The starting design is a nanobody modelled against mitochondrial glutaredoxin-2. Both chains are numbered sequentially, with no antibody numbering scheme.

Target: MGGTVSDEVKLMVKNEIESHKVMVFSKTTCPYCVMAKNALKDAGVPYEVMELDQRSDGGQIQQVLQDITGASTVPRVFINGKCIGGGTETKAMQKNGQLLKLFQA

Starting nanobody: QVQLQESGGGLEQPGGSLRLSCATSGVSYDYHFTGWYRQAPGKQRELVATFDYGNLEIYADFVEGRFTISRDNAKNTVYLQMNGLRPEDTAVYYCHAEEYYDYDHDEENYWGQGTQVTVSS

Structure prediction before any mutation:
């Protein structure tokens, strides 16, 4: 929960999204986050992860994700700078082969 | 009100097996995650296995096919069958339920008191 989100956090989140081909915002205890990470691993897609429950600015990061994507929930999964959704979307794309195609595009 | 009570923990040898049971009340499997987390001394609590509200089984990567979650809806009981036990599985295992609805509603987590699993040589 947060009040004002600092410009530093906004820039950091945008940089993480832009600088990694696959970026996952996650919490270590979240089952759908585990599902998303498993789907990426099973598809052979390497990814970077930020575990928000292990950071003091995790709530601010979720607020930036809300502003960017319309959803503050984890997981938030980005490929080539674009949000593909959460855990169920990532799993569905893994099952139909789209996840690897997005990674390779 | 949600109540969760674990049983079945104990001391086991590497490669051995244990079956954990969780008696549930006040849980609707249609809109609760129900499953198991564990916490070793000095470590954060971590997911082991859970059912989501759509009966999908979700396992942590470290499980590596050794554990199986199941449940008996008529008995309101969730189980964790633990095979191929290793010393690193030593932890307190907690039954867990979480209501799935609003994204900001993480205070609706429910925990049992925990059952100790110890794996030694």
């Amino acid at each position: 929960m947060g009040g004002t989100v600092s410009d530093e956090v906004k820039l950091m989140v945008k940089n993480e999204i832009e600088s990694h081909k696959v970026m996952v915002f996650s919490k270590t205890t979240c089952p759908y986050c585990v599902m998303a990470k498993n789907a990426l691993k099973d598809a052979g897609v390497p990814y970077e992860v930020m575990e928000l429950d292990q950071r003091s600015d995790g709530g601010q990061i979720q607020q930036v994700l809300q502003d960017i994507t319309g959803a503050s929930t984890v997981p938030r999964v980005f490929i080539n700078g674009k949000c593909i959704g959460g855990g169920t979307e990532t799993k569905a794309m893994q099952k139909n082969g789209q996840l690897l195609k997005l990674f390779q595009a | 009100q949600v109540q969760l009570q674990e049983s079945g923990g104990g001391l086991e040898q590497p490669g051995g097996s244990l079956r954990l049971s969780c008696a549930t009340s006040g849980v609707s499997y249609d809109y609760h995650f129900t499953g198991w987390y564990r916490q070793a001394p000095g470590k954060q609590r971590e997911l082991v296995a859970t059912f989501d509200y759509g009966n999908l089984e979700i396992y942590a990567d470290f499980v590596e096919g050794r554990f199986t979650i199941s449940r008996d809806n008529a008995k309101n009981t969730v189980y964790l069958q633990m095979n191929g036990l290793r010393p690193e599985d030593t932890a307190v295992y907690y039954c867990h339920a979480e209501e799935y609805y609003d994204y900001d509603h993480d205070e609706e987590n429910y925990w049992g008191q925990g059952t100790q699993v110890t794996v030694s040589s």

The nanobody's Phe33 in CDR1, Leu47 in the framework, and Thr50 and Ile58 in CDR2 gather around the target's Pro31, Tyr32 and Val34. Hydrogen bonds run from binder Tyr37, Gln44, Asp52 and the Tyr59 backbone to target Thr29, Gln54, Tyr32 and Asn38, respectively. Binder Asp61 forms a salt bridge with target Lys41.

Every structure here is predicted, and every outcome comes from scoring those models rather than from an experiment.

The first variant combines Ile58 to Asn with Glu98 to Leu, and it scores far below the starting design. Ile58 originally rests against the target's Pro31 and Tyr32, while Glu98 in CDR3 has no steady partner. The variant cannot be placed reliably on the target. Losing a hydrophobic contact may contribute, but the two mutations cannot be separated.

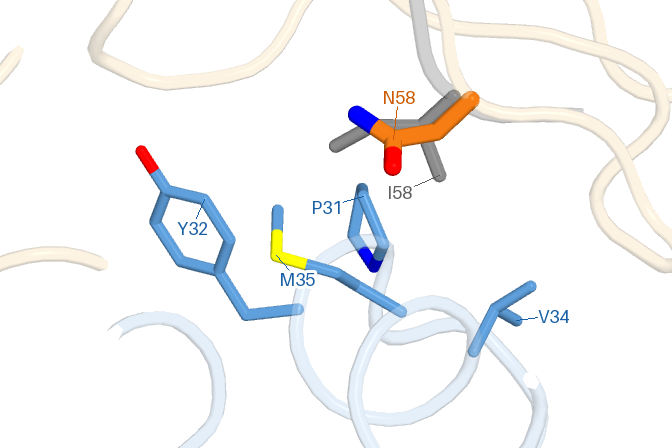
Ile58 to Asn, overlaid on the earlier pose near target Pro31 and Tyr32, with the old side chain gray, the new one orange and target residues blue. In every panel, a dashed line is a polar contact in that particular model; the text goes by what most predictions agree on, which may be fewer bonds.

Pairing Thr34 to Lys with Ile58 to Asn is predicted to be strongly deleterious. The binder's Thr34, in CDR1, makes no consistent target contact, and again the model finds no dependable placement. The starting design remains the parent sequence.

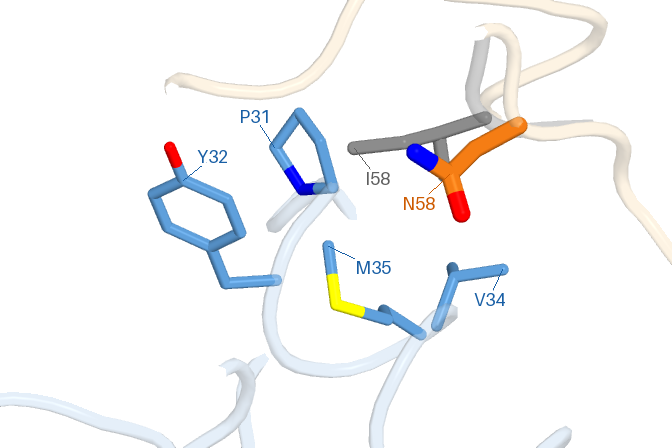
Ile58 to Asn, overlaid on the earlier pose beside target Pro31, Tyr32, Val34 and Met35.

With Leu56 to Asp and Ile58 to Asn, the nanobody is predicted to bind much more tightly. Leu56 only grazes the target's Met35, whereas Asp56 forms a salt bridge with target Lys91. The pose shifts, bringing Asn58 against target Met35 and Asn38. Binder Phe33 and Asp52 also reach Met35, and Leu47 gains a backbone hydrogen bond to target Thr28. The original contacts of binder Gln44 and Thr50 disappear, as does Asp52's hydrogen bond.

Since Asn58 also appears in both earlier variants, the new charge pair is the likelier source of the gain, though Asp56 is not tested alone. Both mutations enter the parent sequence.

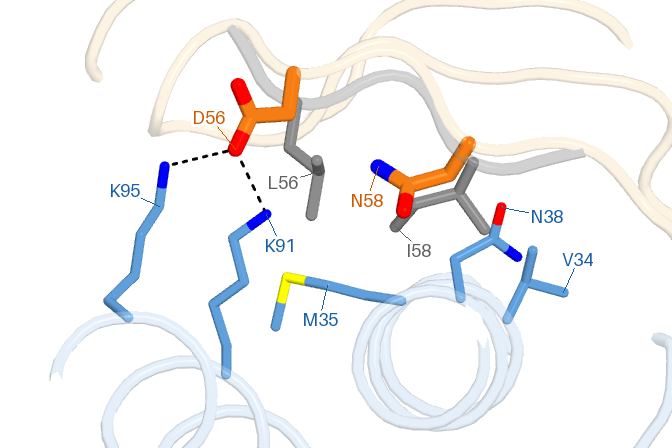
Leu56 to Asp and Ile58 to Asn near target Met35, Asn38, Lys91 and Lys95, with the old binder overlaid on the new pose.

Asp52 to Tyr together with Tyr59 to Val is far inferior by the score. In the parent sequence, Asp52 touches the target's Met35 and pairs with its Lys91, while Tyr59 bonds to target Asn38 through the backbone. The variant has no trustworthy pose, plausibly because a bulky neutral ring cannot replace that salt bridge.

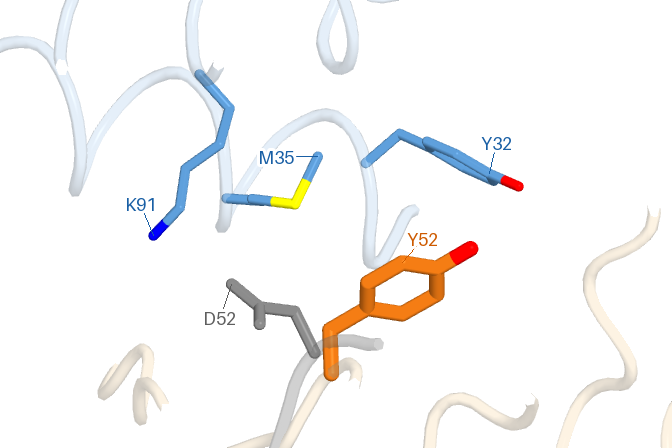
Asp52 to Tyr, overlaid on the earlier pose near target Tyr32, Met35 and Lys91.

Gly54 to Asp plus Tyr101 to Asp is predicted to be beneficial. Glycine offers no steady contact, but Asp54 lies against the target's Lys91 and adds another salt bridge to it. In CDR3, Asp101 keeps the backbone hydrogen bond to target Tyr32 and now nestles against that residue too. More negative charge beside the lysine is an appealing explanation, although either mutation could contribute. Both are carried forward.

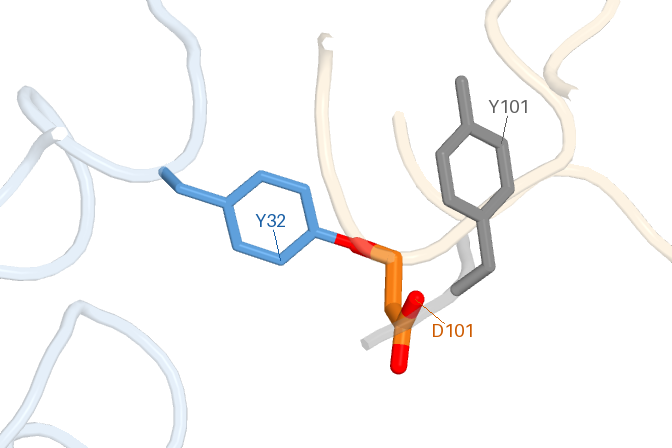
Tyr101 to Asp beside target Tyr32.

The variant carrying Asp52 to Pro and Asn58 to Phe scores far below the parent sequence. Its placement is too uncertain to read contacts from. Proline removes a partner for the target's Lys91 and constrains the CDR2 backbone, while phenylalanine brings bulk where Asn58 meets target Met35 and Asn38. Either could be responsible.

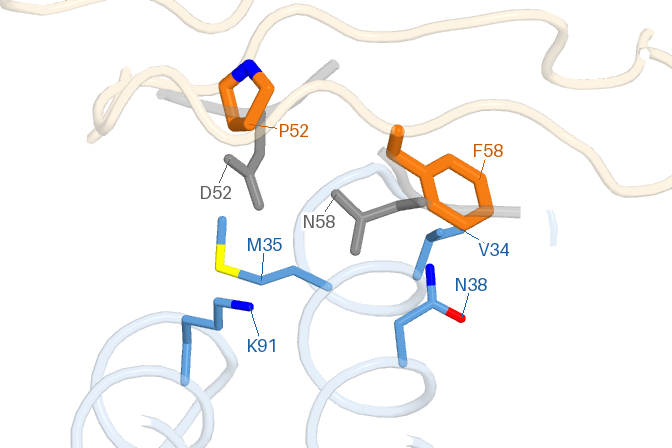
Asp52 to Pro and Asn58 to Phe near target Val34, Met35, Asn38 and Lys91.

Changing Tyr53 to Gly and Asn58 to Tyr is predicted to make the nanobody bind much more weakly. Tyr58 actually gains contacts, adding the target's Val34 and a hydrogen bond to its Lys91. However, Gly53 gives up the ring that lay against target Tyr32 and Met35, and binder Asp54 no longer rests on Lys91. Those losses seem to outweigh the additions.

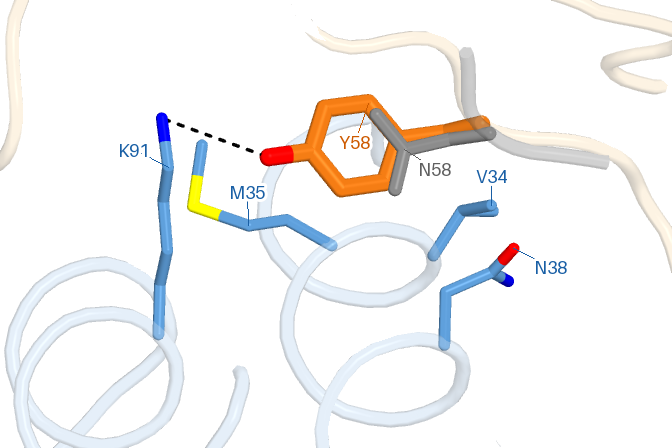
Asn58 to Tyr among target Val34, Met35, Asn38 and Lys91.

Asp56 to Glu with Tyr59 to Met is inferior by the score. Asp56 by now pairs with both Lys91 and Lys95 on the target, and the longer glutamate does the same. Met59 also keeps the backbone bond to target Asn38, so the contacts do not explain the decline.

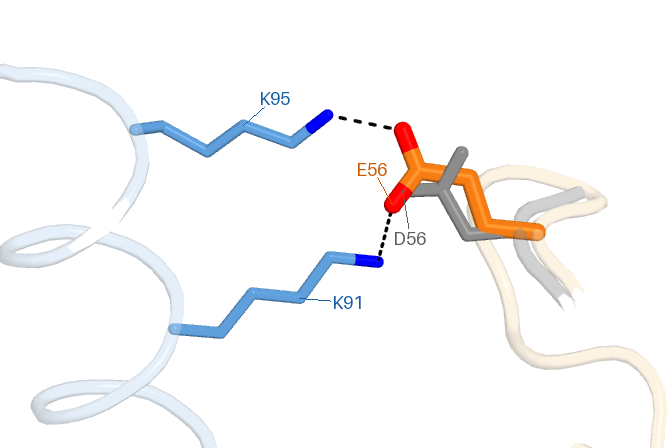
Asp56 to Glu facing target Lys91 and Lys95.

Asn58 to Ile and Asp102 to Arg together are predicted to be deleterious. The restored isoleucine touches the target's Val34 as well as Met35 and Asn38, but Arg102 in CDR3 loses the backbone hydrogen bond that Asp102 makes to target Tyr32. That loss may matter more than the added hydrophobic contact.

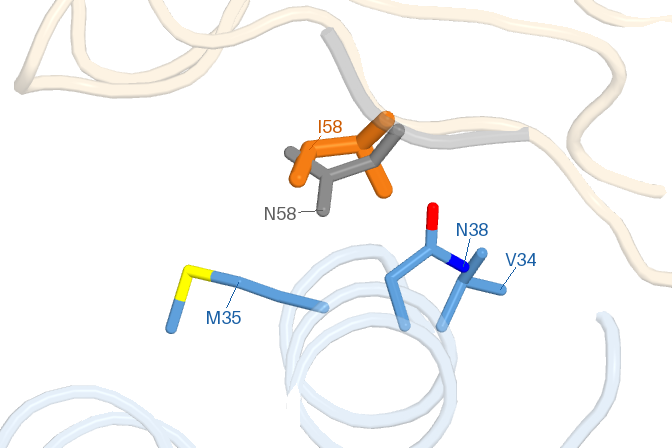
Asn58 to Ile beside target Val34, Met35 and Asn38.

A variant with Glu98 to Leu and Glu108 to Val scores above the parent sequence. The direct contacts offer little explanation: position 98 only brushes the target's Pro31 before and after, and position 108 has no steady partner. Elsewhere, binder Tyr53 gains contact with target Thr88, while Asp101 loses its backbone bond to target Tyr32. The effect may be indirect, through the shape of CDR3. Both mutations are kept, including the Leu98 that scored poorly in its earlier combination.

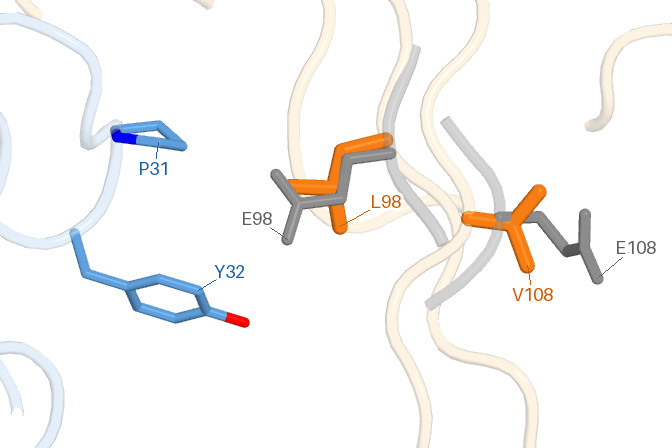
Glu98 to Leu and Glu108 to Val, shown with target Pro31 and Tyr32.

Combining Asp54 to Ser with Leu98 to Ile is predicted to be strongly deleterious. Asp54 bridges the target's Lys91 and Lys95, whereas serine merely skims its Met35. Ile98 sits more firmly on target Pro31, and binder Tyr53 and Tyr100 gain contact with target Tyr32. Yet binder His32, Phe33 and Tyr53 lose their links to target Tyr32, Met35 and Thr88, respectively. The missing charge is the likeliest cause.

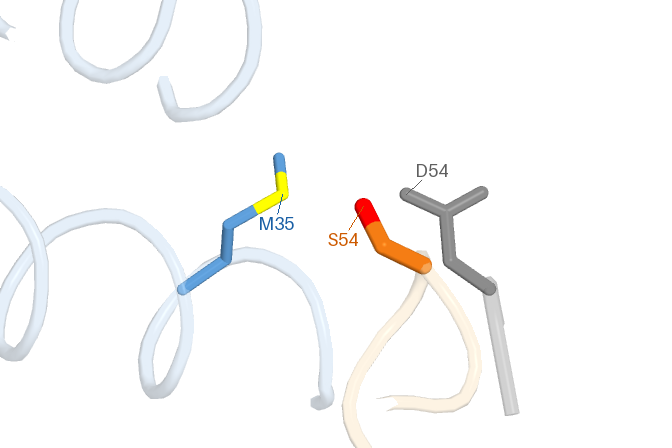
Asp54 to Ser near target Met35, with the old binder overlaid on the new pose.

Tyr53 to Val alongside Tyr59 to Thr scores far below the parent sequence. Thr59 preserves the backbone bond to the target's Asn38, but the short valine keeps neither of Tyr53's contacts, with target Met35 and Thr88. Binder His32 and Leu47 also lose their hydrogen bonds, and new CDR3 contacts apparently fail to compensate. As with glycine, position 53 seems to lack the necessary reach.

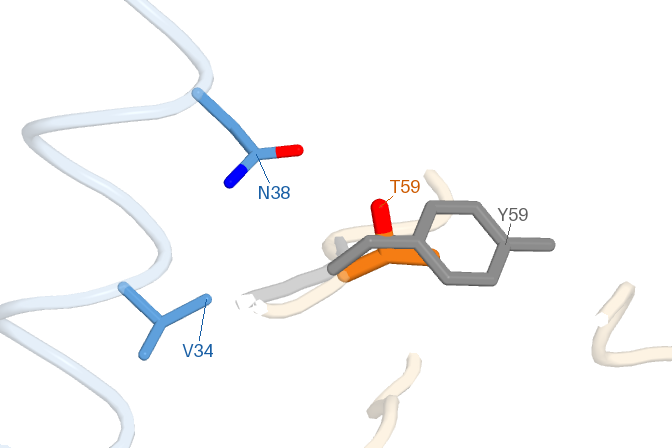
Tyr59 to Thr beside target Val34 and Asn38.

With Asp56 to Gln and Tyr59 to Asp, the design is predicted to bind far more weakly. Neutral glutamine gives up both salt bridges and makes only glancing contact with the target's Lys91, while Asp59 retains the backbone bond to target Asn38. The His32 and Leu47 hydrogen bonds vanish again, along with Tyr53's contact with target Thr88. Charge at position 56 probably matters, though every substitution for Tyr59 has also accompanied a decline.

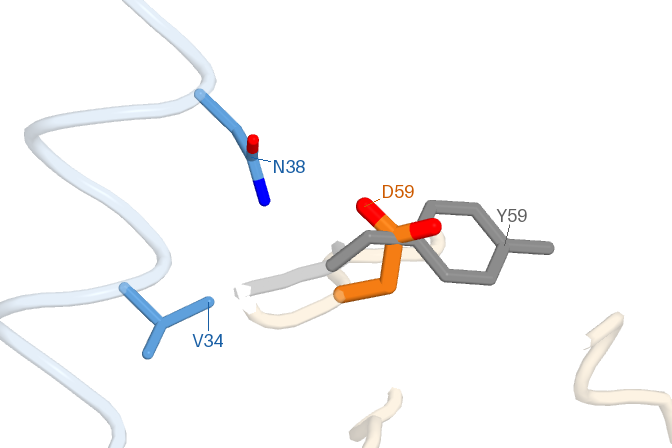
Tyr59 to Asp beside target Val34 and Asn38.

Tyr53 to Ala plus Asn58 to Ile is far inferior by the score, and the model settles on no reliable arrangement. Ile58 was compatible with a defined pose earlier, so suspicion falls on alanine, which is probably too small to cover the target's Met35 and Thr88.

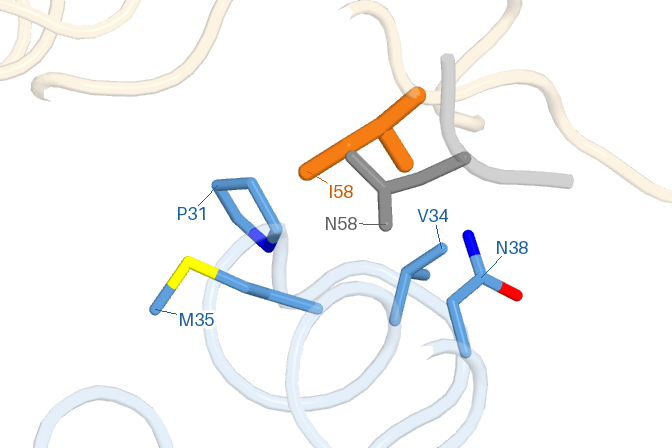
Asn58 to Ile near target Pro31, Val34, Met35 and Asn38.

The pair Tyr53 to Met and Asn58 to Val scores below the parent sequence. Met53 holds on to the target's Met35 and trades Thr88 for Tyr32, while Val58 trades target Asn38 for Val34. Binder Leu47 loses its backbone bond, and Asp54 its close fit against target Lys91. The drop is milder than with glycine, valine or alanine at 53, suggesting that a long side chain partly substitutes for the ring.

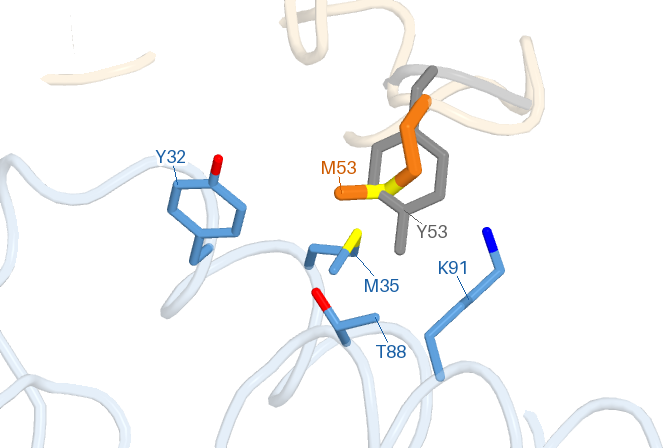
Tyr53 to Met among target Tyr32, Met35, Thr88 and Lys91.

Phe33 to Leu with Asp56 to Glu is predicted to be strongly deleterious, and no convincing pose emerges. Phe33 spans the target's Pro31, Tyr32 and Met35. Because Glu56 kept both salt bridges in an earlier variant, losing this aromatic ring is the more probable cause of the collapse.

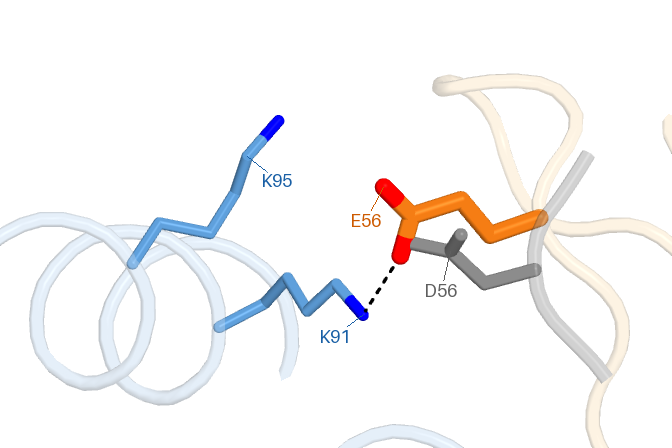
Asp56 to Glu near target Lys91 and Lys95.

The best design overall carries Gly54 to Asp, Leu56 to Asp, Ile58 to Asn, Glu98 to Leu, Tyr101 to Asp and Glu108 to Val. It scores far above the start, and its interface is predicted with confidence.

Final nanobody: QVQLQESGGGLEQPGGSLRLSCATSGVSYDYHFTGWYRQAPGKQRELVATFDYDNDENYADFVEGRFTISRDNAKNTVYLQMNGLRPEDTAVYYCHALEYDDYDHDEVNYWGQGTQVTVSS

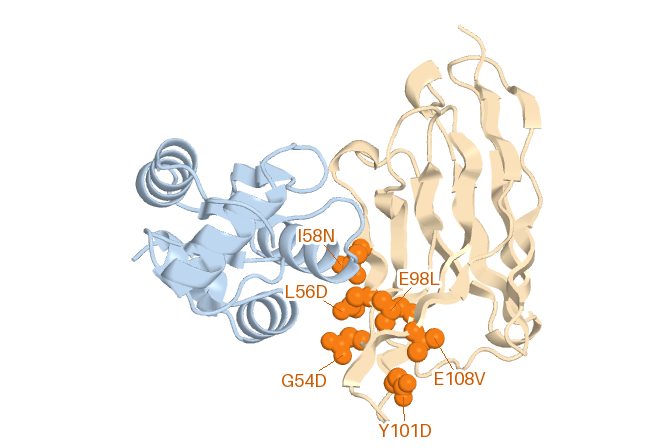
The whole final complex, with the target pale blue, the binder pale orange and side chains that differ from the start as orange spheres.

Against this target, the predictions favor an acidic CDR2, with aspartates at binder positions 52, 54 and 56 facing Lys91 and Lys95. They also favor aromatic cover for the neighboring surface: Phe33 over target Pro31, Tyr32 and Met35, and Tyr53 over Met35 and Thr88. A compact, polar Asn58 suits target Met35 and Asn38 once Asp56 is present. Around this core, binder His32, Tyr37, Leu47, Tyr59 and Asp61 supply polar links to target Tyr32, Thr29, Thr28, Asn38 and Lys41, respectively. In CDR3, Leu98 with Val108 is preferred to the original glutamates, for unclear reasons.

Since the mutations come in pairs, individual preferences remain inferences. The models argue against neutralizing any of the three CDR2 aspartates, shrinking Phe33 or Tyr53, or replacing Tyr59 just because its hydrogen bond uses the backbone. Extra contacts at position 58 never make up for the accompanying losses.